# Nanobody design against a DUF4160 domain-containing protein

The target is a DUF4160 domain-containing protein from the Terrabacteria group.

Target sequence: MPELCRFNGLIIRMFFDDVKRHYKPHVHVIYNKYKATIALDGEVLSGKLPAKEMKRVLAWITLREDELYEAWTKAVRKEDFGKINP

Starting nanobody, numbered sequentially along the chain: QVQLVESGGGLVQAGGSLRLSCAASGYTSSIFLVGWYRQAPGKERELVAGILLGSGVTYYADSVKGRFTISRDNAKNTVYLQMNSLKPEDTAVYYCAARVRDFYGTKYWGQGTQVTVSS

This is the structural model for those sequences.
Amino acid sequence: MPELCRFNGLIIRMFFDDVKRHYKPHVHVIYNKYKATIALDGEVLSGKLPAKEMKRVLAWITLREDELYEAWTKAVRKEDFGKINP
Amino acid sequence: QVQLVESGGGLVQAGGSLRLSCAASGYTSSIFLVGWYRQAPGKERELVAGILLGSGVTYYADSVKGRFTISRDNAKNTVYLQMNSLKPEDTAVYYCAARVRDFYGTKYWGQGTQVTVSS
């Protein structure tokens, strides 16, 4: 799974291979034992994160929303996409 | 379709305050993210503040943190940017932008409103 970013113990990855369960733009987030799939609109699609880490991820999504949507478009097209800054 | 109209810009002395408004119309129920951007002459457009409407989570650029506040009034389909302790460096055209829930997260922009902070 391509990694987009890591910061403050969060690892954020993106790939498009999940057809019917996750049909909207999303990232996969890992923090310690926690895993979550979070849509770029902020909806938690599966899993959970501690409240502090969830807020950090949502703030990062807000900050990097243009880069995240660009990466999603490339992921849908099976094209390479680069990393995104914290 | 979404239309965004900014208002509240103008000329203000350093240390002063302004409140910008971003009024949305059209298919506004699909908006999930609103951001305020600014562009000073010769610089690239930068995100100043953002809000995810579902969670209420906000983001602020370091240059404005503690001075600017983004807020919303869902009943009026309006997002605000309260700008306090203004500095000449805050001089820019301010734009609001909104993303909607569609397959690509289509982004709509307002026309911009000028903010000028004099010394």

Every structure and binding outcome here comes from prediction, and none has been measured.

## CDR1 and CDR2

Trial 1 changes the binder's Phe32 to Trp and Ser55 to Asn, and is predicted to impair binding severely. In the starting design, Phe32 rests against the target's Asp41 and Tyr69, while Ser55 grazes its Leu58. Both replacements are larger, but the variant has no reliable pose to show which is responsible.

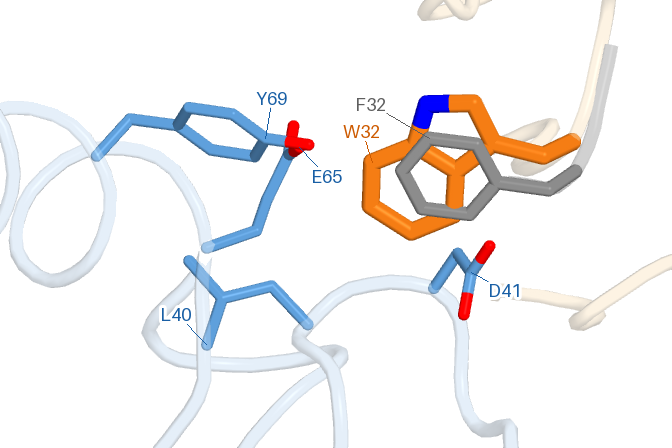
Phe32 to Trp near the target's Leu40, Asp41, Glu65 and Tyr69, with the old side chain gray, the new one orange and target residues blue. Each close-up shows one of several predicted models, with close polar atoms joined by dashes; the text follows the consensus of the predictions, so the two can differ.

Trial 2, Phe32 to Met, leaves predicted binding about the same. The flexible methionine keeps the contacts with the target's Asp41 and Tyr69, so a ring seems dispensable in this setting.

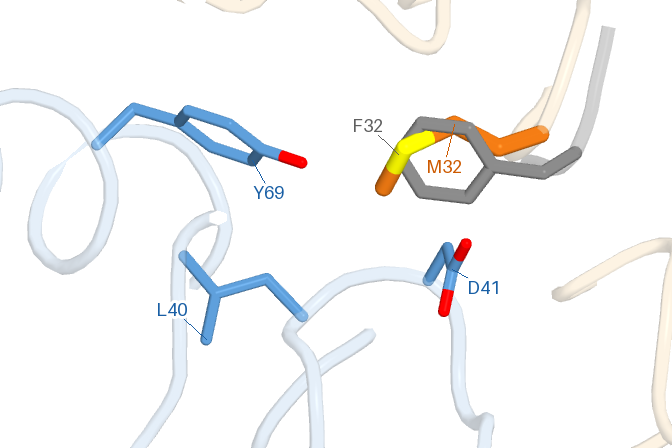
Phe32 to Met beside the target's Leu40, Asp41 and Tyr69.

Trial 3 changes Thr58 to Pro in CDR2, with no clear effect on predicted binding. Either residue only brushes the target's Ala59. The starting design remains the best design so far.

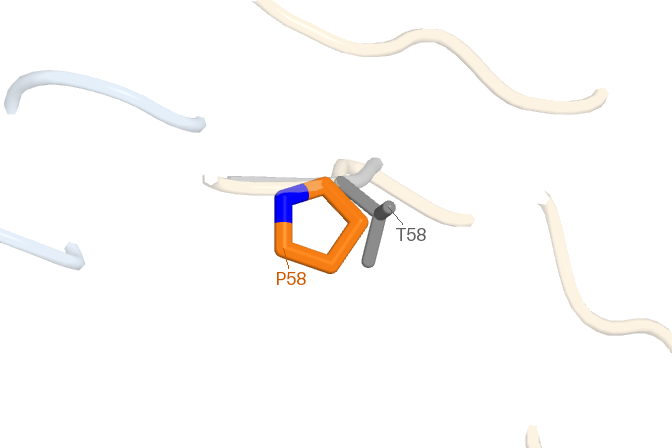
Thr58 to Pro, with no target residue near enough to draw.

In trial 4, Leu52 to Phe is predicted to improve binding. Leucine meets only the target's Leu58, whereas the ring also reaches Ile61 on the helix and Asp41 and Gly42 in a loop, probably filling space left empty before. Nearby, the binder's Phe32, Leu47 and Tyr59 gain contacts with the target's Leu40, Thr62 and Ala59, respectively. Phe52 is carried forward.

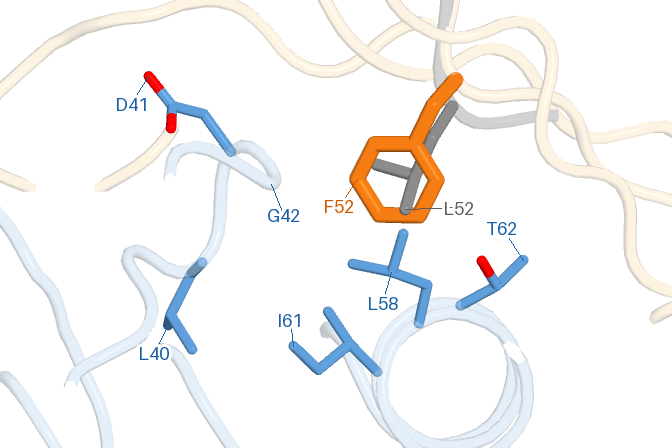
Leu52 to Phe among the target's Leu40, Asp41, Gly42, Leu58, Ile61 and Thr62.

## The acidic residues and their neighbors

Trial 5, Lys107 to Gly in CDR3, is predicted to impair binding sharply. The lysine forms salt bridges with the target's Glu65 and Asp66, and the variant yields no trustworthy pose. Glycine removes the charge and loosens the backbone, and either could matter.

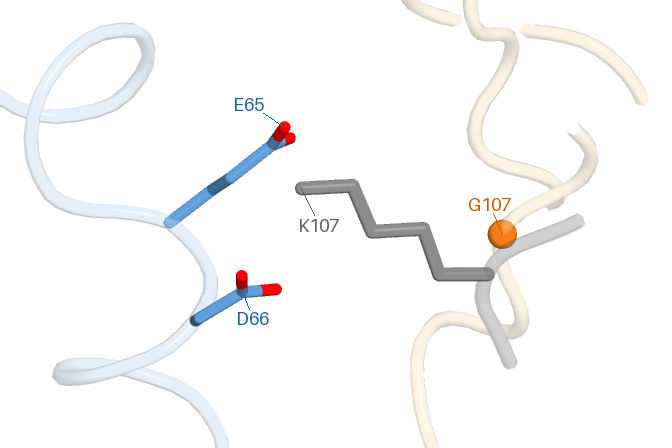
Lys107 to Gly by the target's Glu65 and Asp66.

Trial 6 pairs Arg101 to His with Tyr104 to His, and predicted binding hardly moves. At 101, a salt bridge to the target's Asp41 becomes a hydrogen bond, and a positive charge no longer sits near its Lys24, changes that may offset each other. His104 gives up contact with the target's Thr73 and just skims Tyr69. Neither substitution is kept.

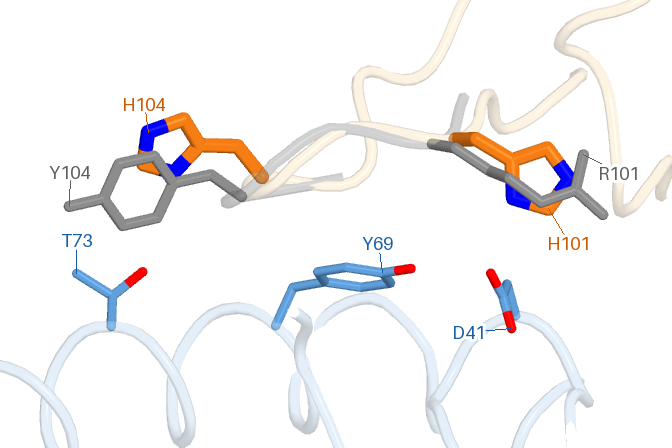
Arg101 to His and Tyr104 to His, with the target's Asp41, Tyr69 and Thr73.

In trial 7, Phe32 to Trp with Leu33 to Pro is predicted to impair binding greatly. Trp32 loses the target's Leu40 and Tyr69 and scarcely reaches Asp41. Position 33 leaves the target's Thr62 and Glu65 for Asp41, and the binder's framework Tyr37 loses its hydrogen bond to Glu65. The interface appears to shift, though neither substitution can be blamed alone.

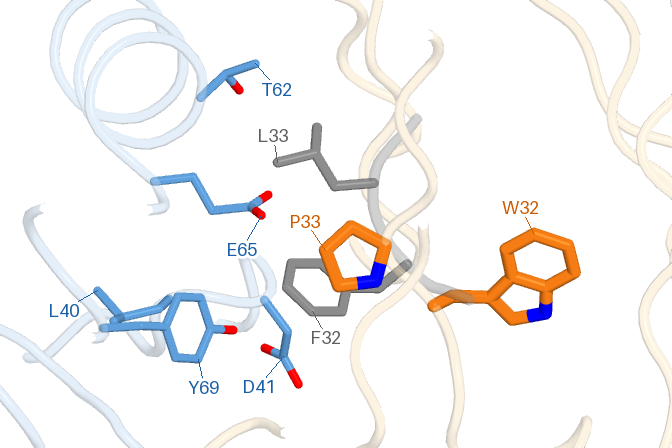
Leu33 to Pro and Phe32 to Trp near the target's Leu40, Asp41, Thr62, Glu65 and Tyr69.

Trial 8 combines Thr58 to Pro with Gly105 to Pro and is predicted to improve binding. Pro58 makes only a glancing contact with the target's Ala59. Pro105 lies against the target's Tyr69, which glycine hardly reaches, and may also stiffen CDR3. The neutral result of trial 3 points toward Pro105, although that test preceded Phe52. Both prolines join the best design so far.

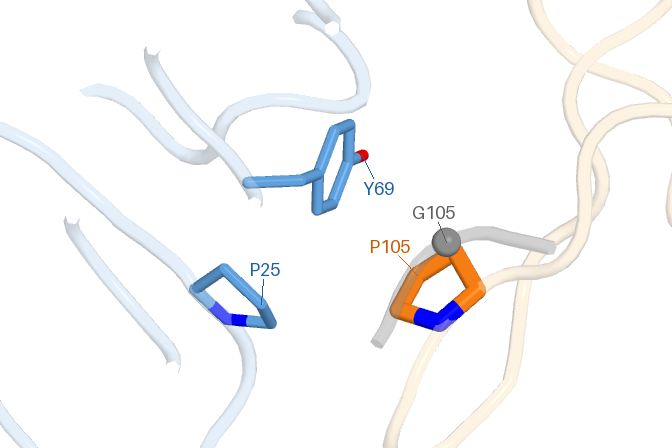
Gly105 to Pro beside the target's Pro25 and Tyr69.

Lys107 to Met, in trial 9, is predicted to impair binding heavily. Methionine is similar in length but cannot form the salt bridges to the target's Glu65 and Asp66, and no dependable pose emerges. A long side chain alone seems insufficient here.

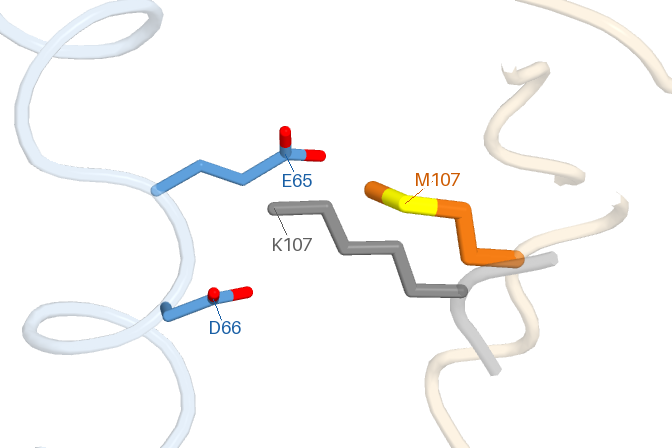
Lys107 to Met by the target's Glu65 and Asp66.

Trial 10, Arg101 to Ser, makes little difference to predicted binding and is not kept. Serine drops the salt bridge to the target's Asp41 but also removes the like charge near its Lys24. As trial 6 suggests, this arginine may cost about as much as it contributes.

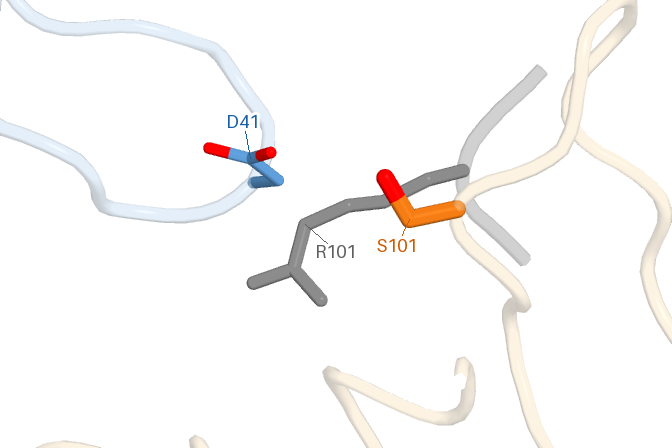
Arg101 to Ser next to the target's Asp41.

Trial 11 makes Arg99 to Lys together with Arg101 to Ser, and is predicted to impair binding markedly. Since Ser101 alone is neutral, Lys99 is the likely cause. It still forms salt bridges with the target's Glu65 and Asp66 but no longer lies against Tyr69, and the binder's Leu33 loses contact with Glu65. Arginine's broad, flat tip may supply packing that lysine cannot.

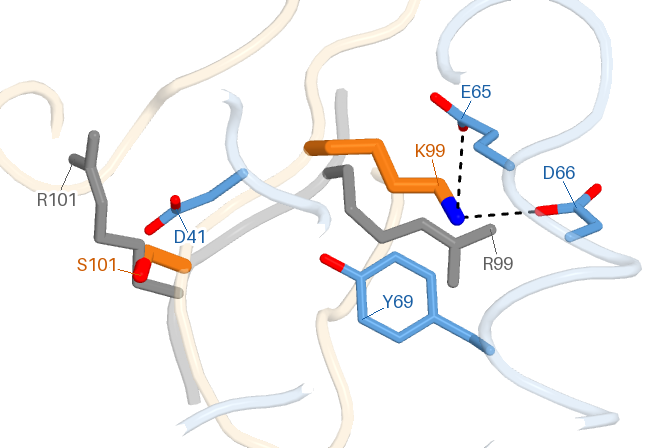
Arg99 to Lys and Arg101 to Ser, with the target's Asp41, Glu65, Asp66 and Tyr69.

## The helix face and the Asp41 loop

In trial 12, Tyr59 to Leu with Lys107 to Asn is predicted to impair binding severely. The binder's Tyr59 covers the target's Ala59, Thr62 and Leu63, and the variant has no credible pose. Losing the salt bridges from Lys107 could be enough, so the effect of the leucine is unknown.

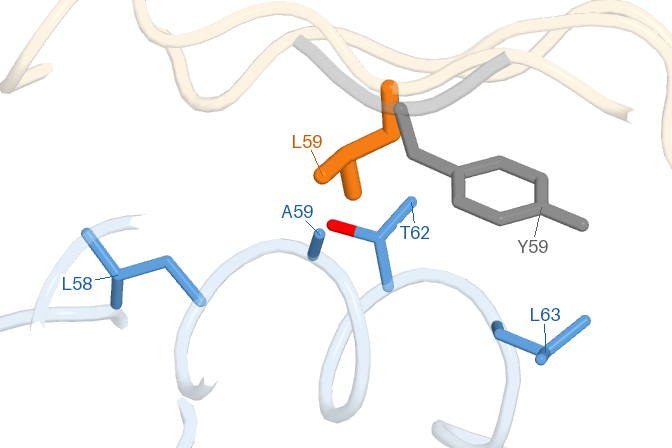
Tyr59 to Leu, overlaid on the earlier design's pose, near the target's Leu58, Ala59, Thr62 and Leu63.

Trial 13, Tyr59 to His, is predicted to impair binding. Histidine still meets the target's Ala59, Thr62 and Leu63, so the contacts alone do not explain the decline. A smaller, more polar ring may cover this largely nonpolar patch less well.

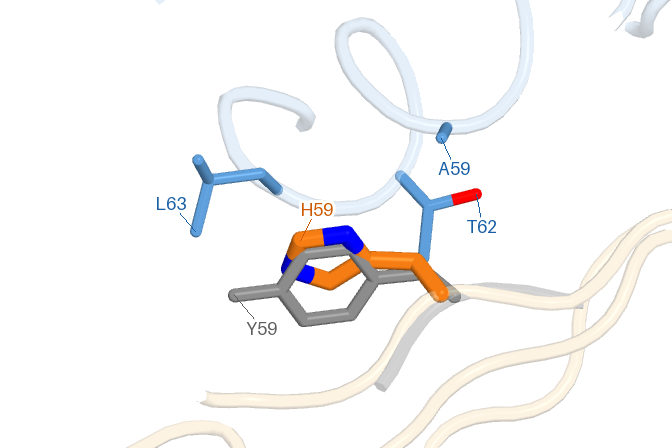
Tyr59 to His against the target's Ala59, Thr62 and Leu63.

Trial 14 brings Leu33 to Trp and Tyr104 to Phe, a pair predicted to impair binding greatly. Trp33 keeps the target's Thr62 and Glu65 and even adds a hydrogen bond to Thr62. Phe104, like tyrosine, only skims the target's Thr73, while the binder's Arg101 loses packing against Asp41. Crowding by tryptophan is plausible, but the contacts give no clear cause.

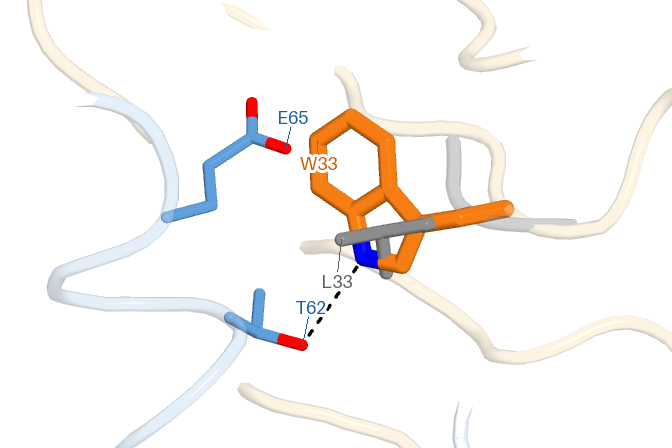
Leu33 to Trp beside the target's Thr62 and Glu65.

In trial 15, Phe32 to Met is predicted to impair binding. Both residues touch the target's Asp41, but the binder's Val57 and Arg101 lose their packing against the target's Lys55 and Asp41. The same substitution is neutral in trial 2, so its effect seems to depend on the changes adopted since.

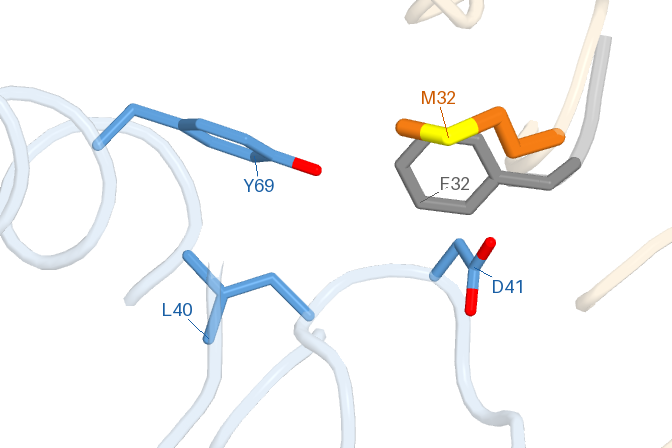
Phe32 to Met near the target's Leu40, Asp41 and Tyr69.

Trial 16, Tyr59 to Asp, is predicted to impair binding far more than histidine does. Aspartate retains the target's Ala59 and Thr62 but loses Leu63, and the binder's Val57 and Arg101 again lose packing. A short, charged side chain probably suits this patch poorly.

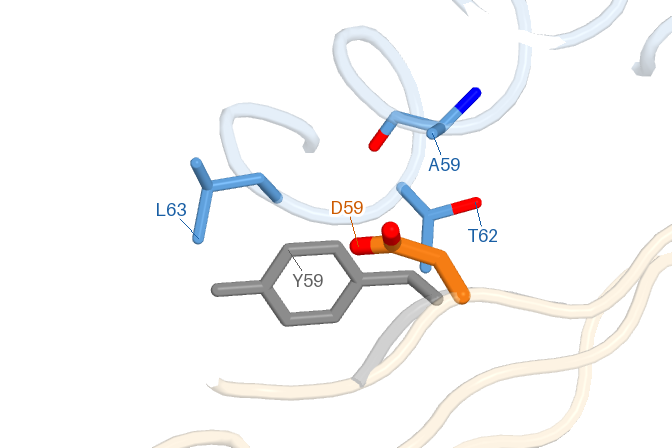
Tyr59 to Asp with the target's Ala59, Thr62 and Leu63.

Trial 17 joins Phe52 to Gly with Lys107 to Arg and is predicted to impair binding sharply. Glycine removes the ring that spans the target's Asp41, Gly42, Leu58 and Ile61, while arginine preserves the charge facing its Glu65 and Asp66. The lost ring is the likelier cause, but there is no reliable pose, and Arg107 is not tested alone.

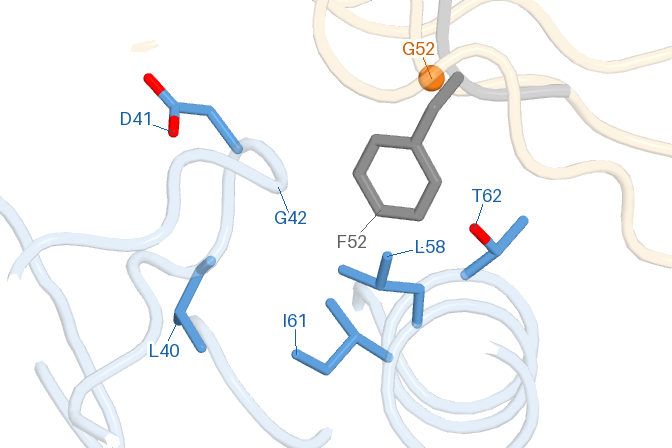
Phe52 to Gly among the target's Leu40, Asp41, Gly42, Leu58, Ile61 and Thr62.

With Phe32 to Val, trial 18 is predicted to impair binding. Valine still touches the target's Asp41, while the binder's Arg101 stops packing there. The short, branched side chain may cover less of the loop.

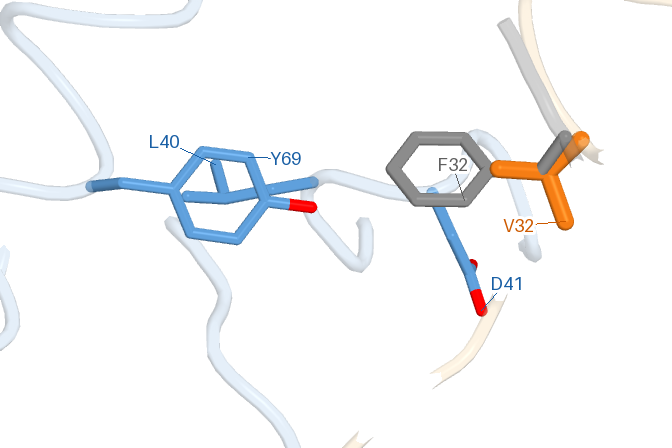
Phe32 to Val near the target's Leu40, Asp41 and Tyr69.

In trial 19, Phe32 to Arg is predicted to improve binding. Arginine lies against the target's Asp41, and the binder's Tyr104 gains contact with Tyr69. Arg101 loses its packing on Asp41 here too, so that loss alone is unlikely to explain the earlier declines. A positive charge beside the aspartate may help, although no salt bridge from Arg32 is modelled. Arg32 is kept.

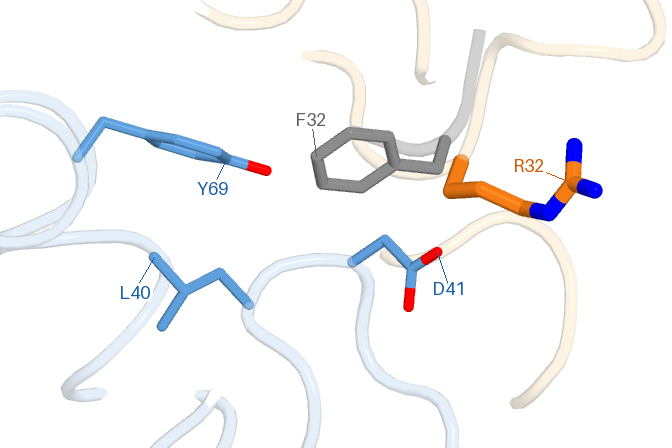
Phe32 to Arg near the target's Leu40, Asp41 and Tyr69.

## What the target asks of a binder

The best design overall carries Phe32 to Arg, Leu52 to Phe, Thr58 to Pro and Gly105 to Pro. It has a confidently modelled interface and is predicted to bind far better than the starting design.

Final sequence: QVQLVESGGGLVQAGGSLRLSCAASGYTSSIRLVGWYRQAPGKERELVAGIFLGSGVPYYADSVKGRFTISRDNAKNTVYLQMNSLKPEDTAVYYCAARVRDFYPTKYWGQGTQVTVSS

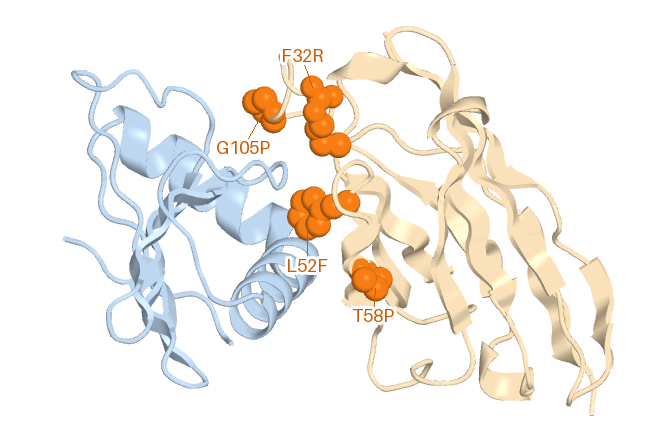
The final complex, with the target pale blue, the binder pale orange and side chains that differ from the start as orange spheres.

The predictions favor positive charge facing the target's Glu65 and Asp66, supplied by the binder's Lys107 and Arg99. At 99 they favor arginine, which also reaches the target's Tyr69.

They favor large aromatic side chains on the nonpolar helix face: the binder's Phe52 between the target's Leu58, Ile61 and Asp41 loop, and its Tyr59 over the target's Ala59, Thr62 and Leu63. The binder's Leu33, Leu47 and Val57 complete this surface.

Beside the target's Asp41, arginine is the preferred residue tried at binder position 32, while position 101 tolerates substitution. The two prolines are favored together, although neither is a main contact in the final model, where the binder's Tyr104 meets the target's Pro25, Tyr69 and Trp72.

The predictions argue against an uncharged residue at binder position 107, lysine at 99, histidine or aspartate at 59, and valine or methionine at 32. Tryptophan at 32, tryptophan or proline at 33 and glycine at 52 also warrant caution, though each appears only alongside another substitution.